Engineer: The target is SunS, the SPBc2 prophage-derived glycosyltransferase from Bacillota.

Target sequence: MTTVSLCMIVKNEQDTLGRCLESVRGIADEIVVVDTGSTDGTKEIAARYTKNVHDFQWVDDFSAARNFAFSKAGMDCILWLDADDILLPEDRERFLKLKEELSPDVDAVMMKYNAGFDAKGNVTFSYYRERLVRRERHFHWREPVHEYIAVGGNIIQSEICVTHAKPAERQGARNLRIYEALLEKGRKLSPRGQYYYARELKEHERYGDAAREFALFLDSGLGWTEDNIAACGELADCFEQLGNEREELAALTRSFQYDTPRAEILCQLGYYFKKRGKLRLAAYWFEAALRSGKPRDTWGFVRHECYGYIPSLECAVCYDGLGDYAKAELYNELAASFRPDSPAVAYNRDYFARRKE

Starting minibinder: MWLAEWFKKKLSEFKEQFKEMVEKLVELLKELADSDDDDDDEETDEEIDKFLTDYKRSIEKYREFNEEFKELFGANSNLI

The predicted pose of the binder on its target:
Amino acid sequence: MTTVSLCMIVKNEQDTLGRCLESVRGIADEIVVVDTGSTDGTKEIAARYTKNVHDFQWVDDFSAARNFAFSKAGMDCILWLDADDILLPEDRERFLKLKEELSPDVDAVMMKYNAGFDAKGNVTFSYYRERLVRRERHFHWREPVHEYIAVGGNIIQSEICVTHAKPAERQGARNLRIYEALLEKGRKLSPRGQYYYARELKEHERYGDAAREFALFLDSGLGWTEDNIAACGELADCFEQLGNEREELAALTRSFQYDTPRAEILCQLGYYFKKRGKLRLAAYWFEAALRSGKPRDTWGFVRHECYGYIPSLECAVCYDGLGDYAKAELYNELAASFRPDSPAVAYNRDYFARRKE
Amino acid sequence: MWLAEWFKKKLSEFKEQFKEMVEKLVELLKELADSDDDDDDEETDEEIDKFLTDYKRSIEKYREFNEEFKELFGANSNLI
Repeated sequence: MTTVSLCMIVKNEQDTLGRCLESVRGIADEIVVVDTGSTDGTKEIAARYTKNVHDFQWVDDFSAARNFAFSKAGMDCILWLDADDILLPEDRERFLKLKEELSPDVDAVMMKYNAGFDAKGNVTFSYYRERLVRRERHFHWREPVHEYIAVGGNIIQSEICVTHAKPAERQGARNLRIYEALLEKGRKLSPRGQYYYARELKEHERYGDAAREFALFLDSGLGWTEDNIAACGELADCFEQLGNEREELAALTRSFQYDTPRAEILCQLGYYFKKRGKLRLAAYWFEAALRSGKPRDTWGFVRHECYGYIPSLECAVCYDGLGDYAKAELYNELAASFRPDSPAVAYNRDYFARRKE
Repeated sequence: MWLAEWFKKKLSEFKEQFKEMVEKLVELLKELADSDDDDDDEETDEEIDKFLTDYKRSIEKYREFNEEFKELFGANSNLI
């Protein structure tokens, strides 16, 4: 049976850390907790689960803290989690089976991170990360913010999900300030760093700056395919906020050069035309999203609602506005097949029923 | 090698073709978005469908060509 070191970095996580550690009970053979400057009860909670609680002086570099934590691990493989993540009971069972069956030839295991949820708890946003890695390979974390672990060798994918179990705490401008401090010192951002810097700018509603940085990232030609496609959608959002309608459209169609069109982008095209009252064109793009199917074997960001529910619901609205009420009702029921408990579906059913009277 | 330069030239030609196709699509879509009339008809939908079908075929050819280049030279020619 493969042995596992859990490595964590924490700061002021007294409300979440215990739940995270309880969720991996029976999985982790060793627990390493690195505290980067807690002023609450976090270290006391960690000490209830392990003697391996270490202090690390914060140096505005998440990868440095994670590499320090990894340096303390002694088991066959290293699992990493954040304090506000958990393994659900079914994922814990899958993980135990993985530990029994994992070949010594495997160097890393990709696990899905369920990061966004609707009001009913259905997953709406997810992506993959290298959650379990072979310790003896000495893989390194990279990037001071939006850090990733650079793995190689035999990488497999698992059905195990890591679940984000706490509403995001506001990070304020911390990540943005770290990026801006790096740039002020003359440091050149990696392609990944440039992409995430642009995302931070957009998140802080600096749409002009974000659009410039997304465009520079795309123009570099150095980005990962998944980041390029996502950047096109993000750039289009920036142009929408700036009122630059031609540039919004150009950004969306720019994504087509990287892969067959993605439903996330096709939905944005649908909204572009819907906003302008071009309901037949909007319906065309939403129907294209329904035909696209999820990309196979992608580890990038996936907005699951773009592959069924959203385009179905929007087609119902579009065809109702076009006067094709039979088609509108059919699409509303298709949306129900994806989300039976949708309040929007229920509202539309009532609307259609009243119209018939 | 001379063969490798030929492949790189062909890959560059594919990229220019994609850029031109996308620019044509953007012009068509922008004109449709700016139109004041309601004649978004099935002929227009068929024109967009044909464009996207042709575009998908071109991307598939590019991918096949790029994979052949990688097999022949062991180089990562798609450092894009």

Analyst: All structures and outcomes here are computed predictions, with nothing measured in an assay.

Engineer: The binder's K8, in helix 1, has no steady contact with the target. Is K8Q predicted to bind more strongly or more weakly than the starting design?

Analyst: Neither, about on par. Q8 makes no steady contact either, which probably explains the indifference. K8 stays.

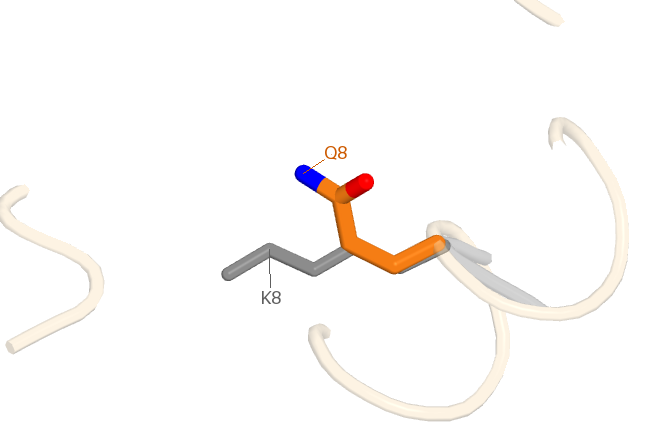
K8Q, with no target residue close enough to draw; close-ups show old side chains gray, new ones orange and target residues blue. The close-ups each come from a single predicted structure, whose polar contacts are dashed; a bond that most other predictions lack is treated as absent in the text.

Engineer: In helix 1, K30 forms a salt bridge with target E245 and lies against R246, while A33 touches target F273. Would you expect K30F+A33L to help engagement?

Analyst: No, predicted engagement seems unaffected. F30 meets target R246 and L249, and L33 reaches Y272, F273 and R276. The added packing may only offset the lost salt bridge. Neither substitution is kept.

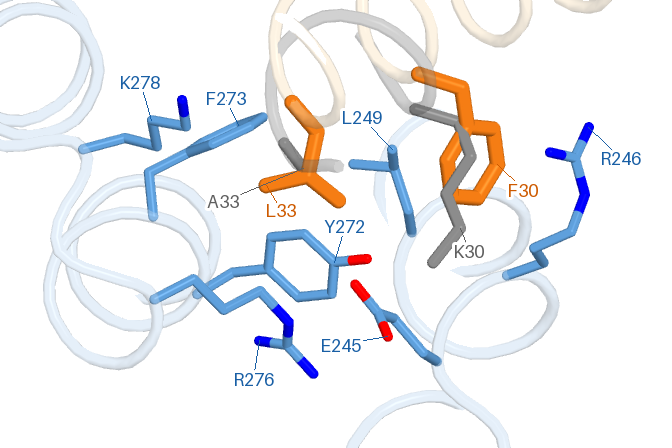
K30F+A33L with target E245, R246, L249, Y272, F273 and R276.

Engineer: Loop residue D41 grazes target R280, and R63 in helix 2 pairs with target D259. Is the binder improved by D41G+R63L?

Analyst: It appears not; the prediction hardly changes. G41 and L63 only brush those partners, and the binder's loop loses backbone hydrogen bonds to target K278 and R280. Opposing effects could be cancelling. The starting design stays.

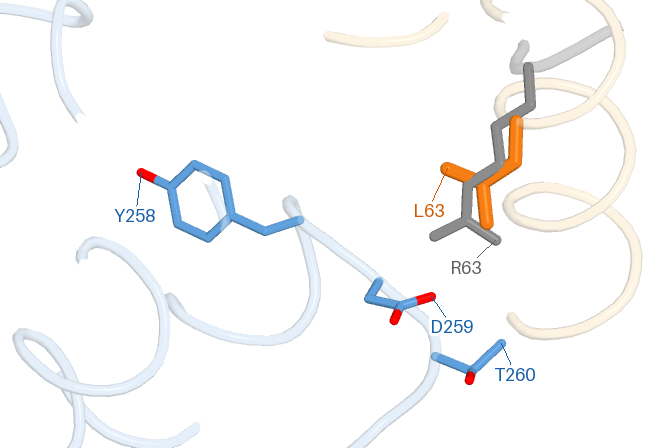
R63L with target Y258, D259 and T260.

Engineer: L52 in helix 2 rests against target F256, Y284 and W285. Is L52E likely to gain or lose affinity?

Analyst: It is predicted to lose affinity, and has no reliable docked structure. Burying a carboxylate among aromatic rings probably costs too much. L52 stays.

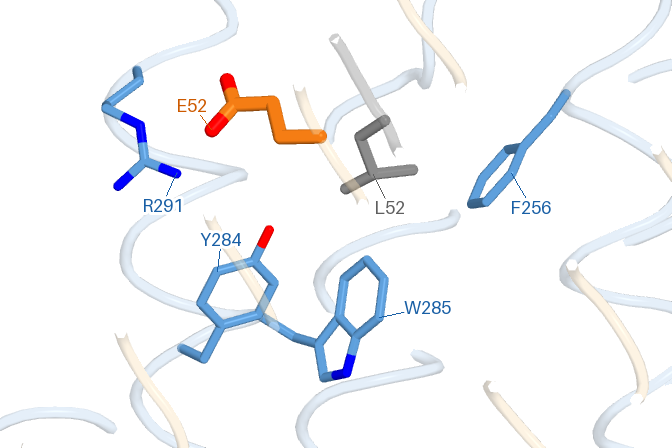
L52E with target F256, Y284, W285 and R291.

Engineer: L29 in helix 1 nestles against target L249, F273 and W285, and R63 pairs with target D259. Is L29S+R63N predicted to be stronger or weaker?

Analyst: Much weaker, with no dependable placement on the target, so it is dropped. Small, polar serine would leave a hydrophobic patch unfilled, though N63 may contribute too.

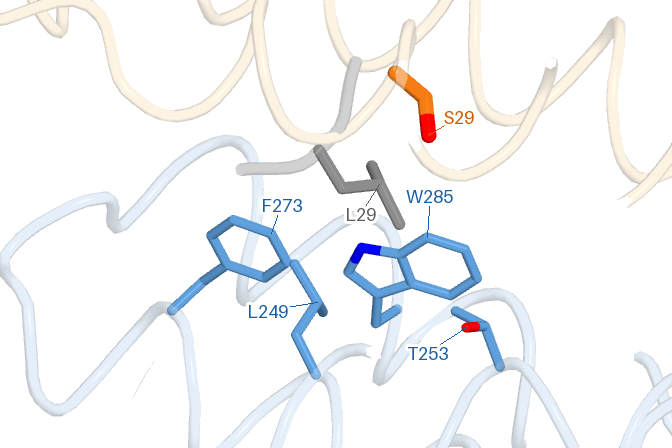
L29S with target L249, T253, F273 and W285.

Engineer: L29Y+I48Q changes that same leucine and helix 2's I48, which touches target Y284 and W285. Would you expect it to help?

Analyst: No, it should hinder engagement severely, and the modelled arrangement is uncertain. Tyrosine may be too bulky and glutamine too polar, but their effects can't be separated. Both are discarded.

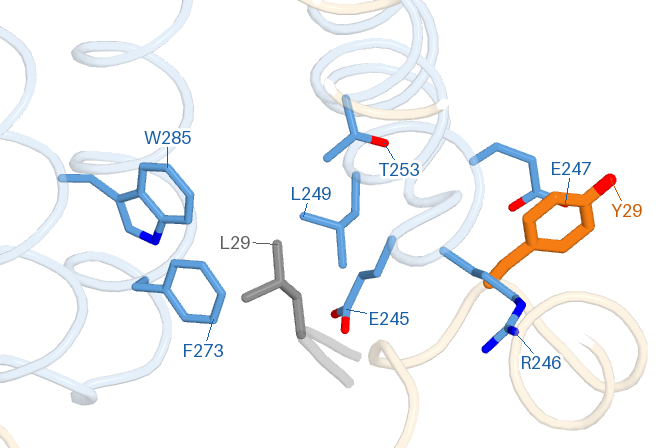
L29Y with target R246, L249, T253, F273 and W285.

Engineer: Is the binder improved by L52I, at the leucine touching target F256, Y284 and W285?

Analyst: It appears not; predicted binding is about the same. I52 retains only W285 of the three. Given L52E, hydrophobic character seems to matter more here than exact shape. L52 stays.

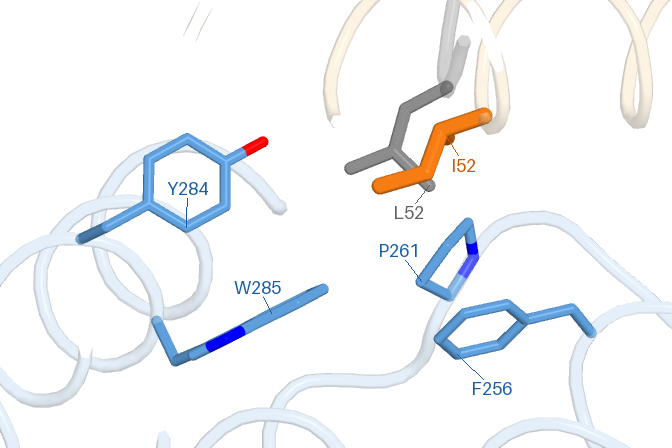
L52I with target F256, P261, Y284 and W285.

Engineer: L32 in helix 1 contacts target L281, and the terminal I80 grazes target G221. Is L32W+I80H likely to gain or lose affinity?

Analyst: Likely to lose it, and the prediction settles on no clear pose. Tryptophan may crowd L281, although H80 can't be excluded as the cause. Neither is kept.

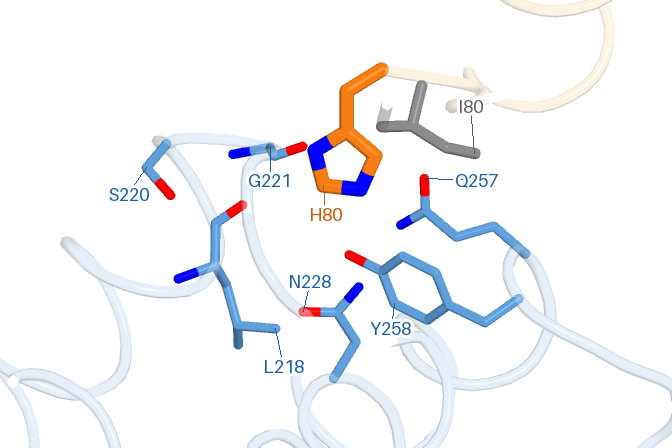
I80H with target S220, G221, N228, Q257 and Y258.

Engineer: K30 contacts target E245 and R246, and A33 contacts target F273. Is K30L+A33L predicted to be stronger or weaker?

Analyst: Stronger, making it the best design so far. L30 lies against target R246 and L249, and L33 spans Y272, F273 and R276. The salt bridge goes, as does an unfavorable approach of binder D34 to target E245. Only position 30 differs from K30F+A33L, so leucine apparently fits there better than phenylalanine, though both touch the same residues.

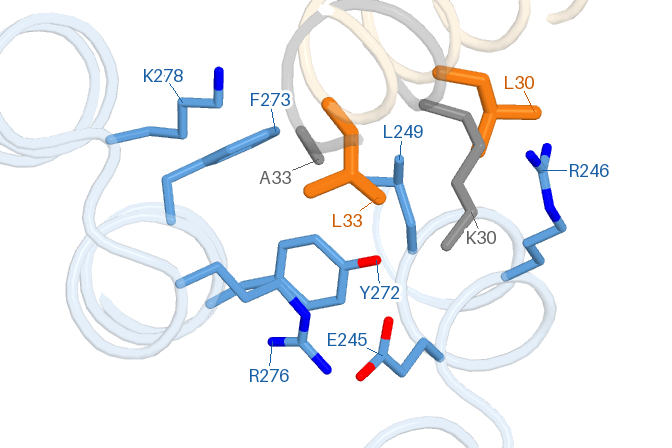
K30L+A33L with target E245, R246, L249, Y272, F273 and R276.

Engineer: On that new design, would you expect L29I to help where leucine meets target L249, F273 and W285?

Analyst: No, it should hinder engagement greatly, and no trustworthy pose emerges. Isoleucine has the same size and similar hydrophobicity, so shape is the likely issue: it branches nearer the backbone. L29 stays.

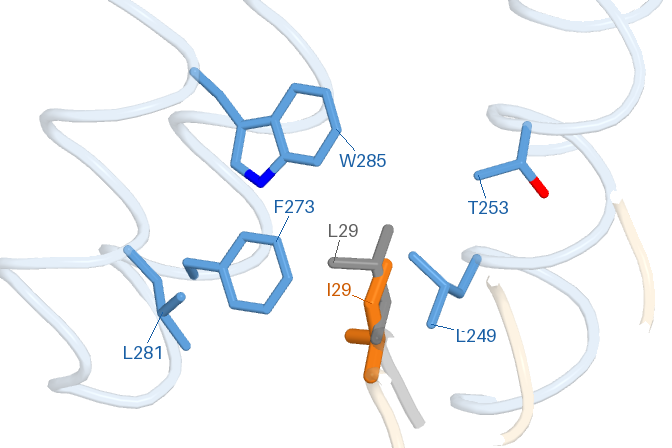
L29I with target L249, T253, F273, L281 and W285.

Engineer: L29I+I59F combines that substitution with one at helix 2's I59, which skims target D259 and T260. Is the binder improved?

Analyst: It appears not; predicted binding worsens sharply, again without a clear pose. L29I alone does that, so we learn only that F59 doesn't rescue it. Both are dropped.

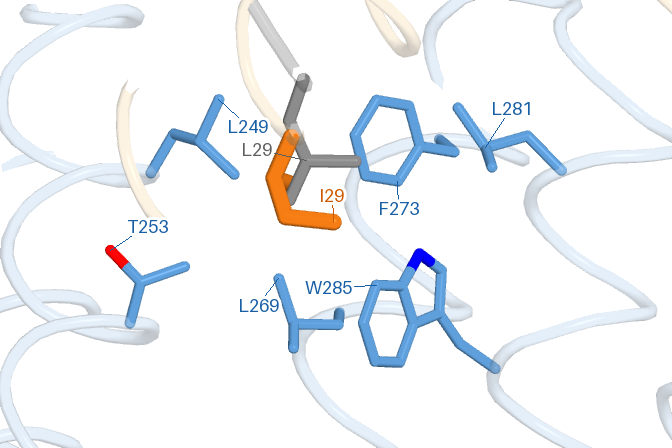
L29I with target L249, T253, L269, F273, L281 and W285.

Engineer: F18 in helix 1 grazes target Q257, and D41 now has no steady contact. Is F18V+D41S likely to gain or lose affinity?

Analyst: It is predicted to gain, and becomes the best design so far. V18 brushes target F256 and Q257, and S41 brushes R280. Binder Y55 adds a hydrogen bond to target D259's backbone and packing against P261. The helices may settle better, but neither substitution can be credited alone.

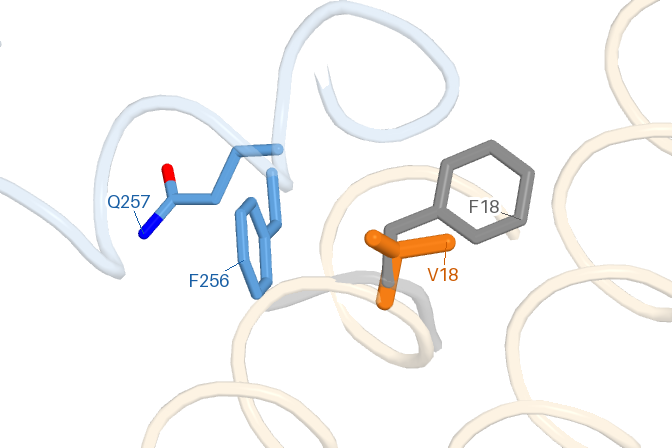
F18V with target F256 and Q257.

Engineer: K19 in helix 1 rests on target Q257, and E42 in helix 2 skims target R280. Is K19R+E42D predicted to be stronger or weaker?

Analyst: Neither, about on par, so it isn't adopted. R19 keeps the Q257 contact, and D42 forms a salt bridge with R280. That pairing may earn little because water competes for both charges.

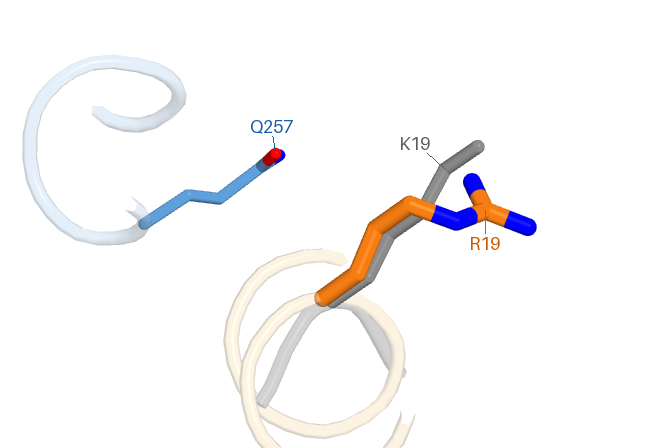
K19R with target Q257.

Engineer: L29 sits against target L249, F273 and W285, and loop residue D40 against target R280. Would you expect L29R+D40P to help?

Analyst: No, it should hinder engagement severely, leaving the modelled placement unreliable. Arginine would bring charge into a hydrophobic site, and proline may also distort the loop. Neither is retained.

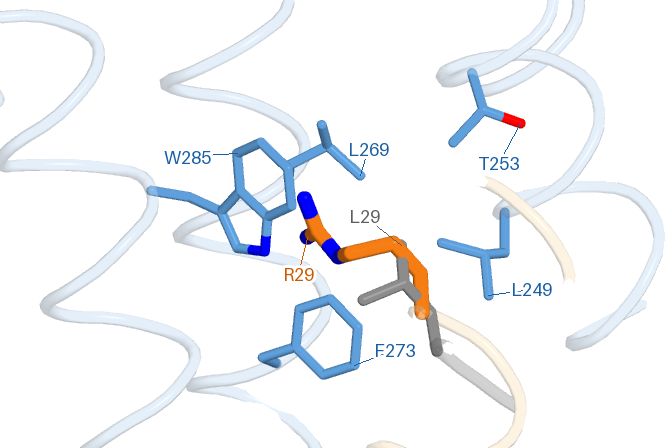
L29R with target L249, T253, L269, F273 and W285.

Engineer: V26 in helix 1 touches target T253. Is the binder improved by V26T?

Analyst: It appears so in the prediction, and this is now the best design so far. T26 hydrogen-bonds to target T253 and contacts A250, while binder V18 rests more fully on target Q257. Threonine probably helps by keeping valine's shape while offering a hydroxyl to a polar neighbor.

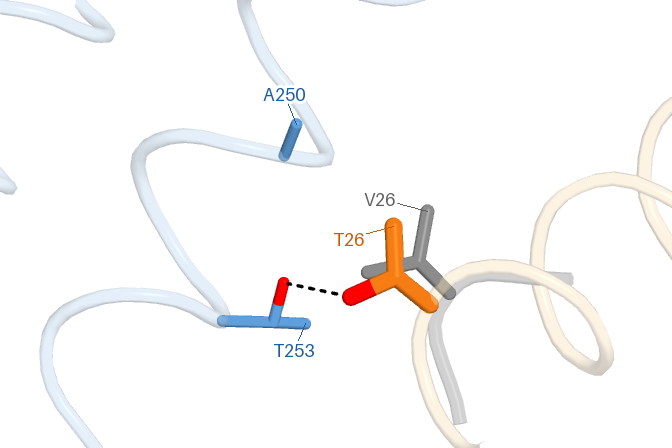
V26T with target A250 and T253.

Engineer: R63 still has its salt bridge with target D259. Is R63L alone likely to gain or lose affinity?

Analyst: It is predicted to gain, and is carried forward. L63 packs against D259, while binder V18's contact with target Q257 loosens. The salt bridge seems dispensable, but the contacts don't explain the gain. The earlier neutral result included D41G and came on a different background.

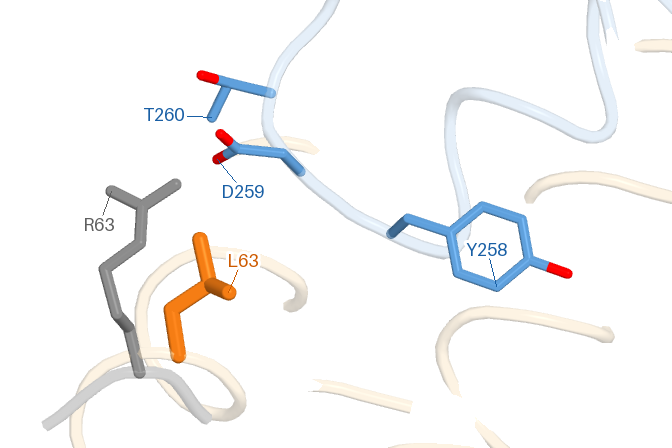
R63L with target Y258, D259 and T260.

Engineer: T26 contacts target A250 and hydrogen-bonds to T253, while L29 meets target L249, F273 and W285. Is T26S+L29T predicted to be stronger or weaker?

Analyst: Much weaker, so both are rejected. S26 only grazes its partners, losing the hydrogen bond, and T29 reaches only L249. Losing both aromatic contacts probably matters, consistent with the other substitutions at 29, but S26 may share the blame.

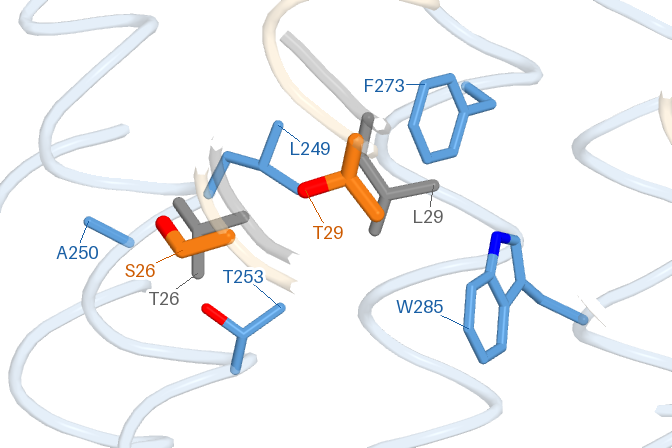
T26S+L29T with target L249, A250, T253, F273 and W285.

Engineer: Which design comes out best overall?

Analyst: The one carrying F18V+V26T+K30L+A33L+D41S+R63L. It is predicted to bind far better than the start, with a confidently modelled interface.

Final sequence: MWLAEWFKKKLSEFKEQVKEMVEKLTELLLELLDSDDDDDSEETDEEIDKFLTDYKRSIEKYLEFNEEFKELFGANSNLI

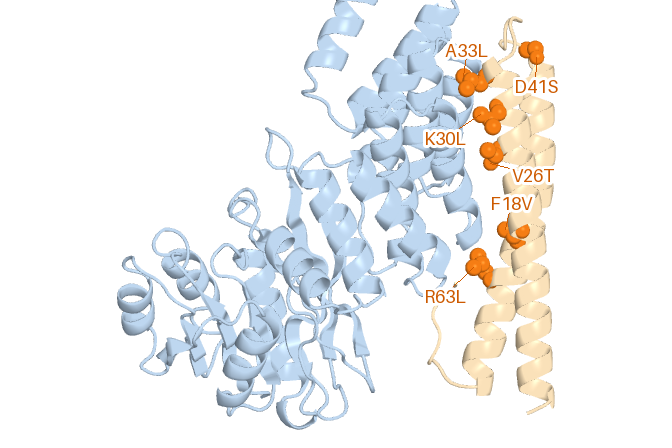
The final complex, with the target pale blue, the binder pale orange and side chains that differ from the start as orange spheres.

Engineer: What does this target want from a binder?

Analyst: The predictions favor a well-fitted hydrophobic center. Binder position 29 wants leucine against target L249, F273 and W285; every variant replacing it fares far worse, even isoleucine alone. Position 52 accepts leucine or isoleucine by target W285. Binder I48 and L32 extend this surface to target Y284 and L281, though both are changed only in combinations. Leucines at 30 and 33 are favored together, covering target R246, L249, Y272, F273 and R276.

Around that center, the predictions favor threonine at 26 for hydrogen bonding to target T253, leucine at 63 by target D259, and V18 with S41 as a pair. In the final model, binder Y55 hydrogen-bonds to the backbone of target F256 and D259, D45 pairs with target R280, and D49 hydrogen-bonds to target Y284, though none is tested by substitution.

Avoid reshaping position 29 or putting charge into the hydrophobic center, and be wary of extra bulk at 30 or 32. Salt bridges are a poor guide here: the variant adding one shows no predicted gain, while two favored variants each give one up.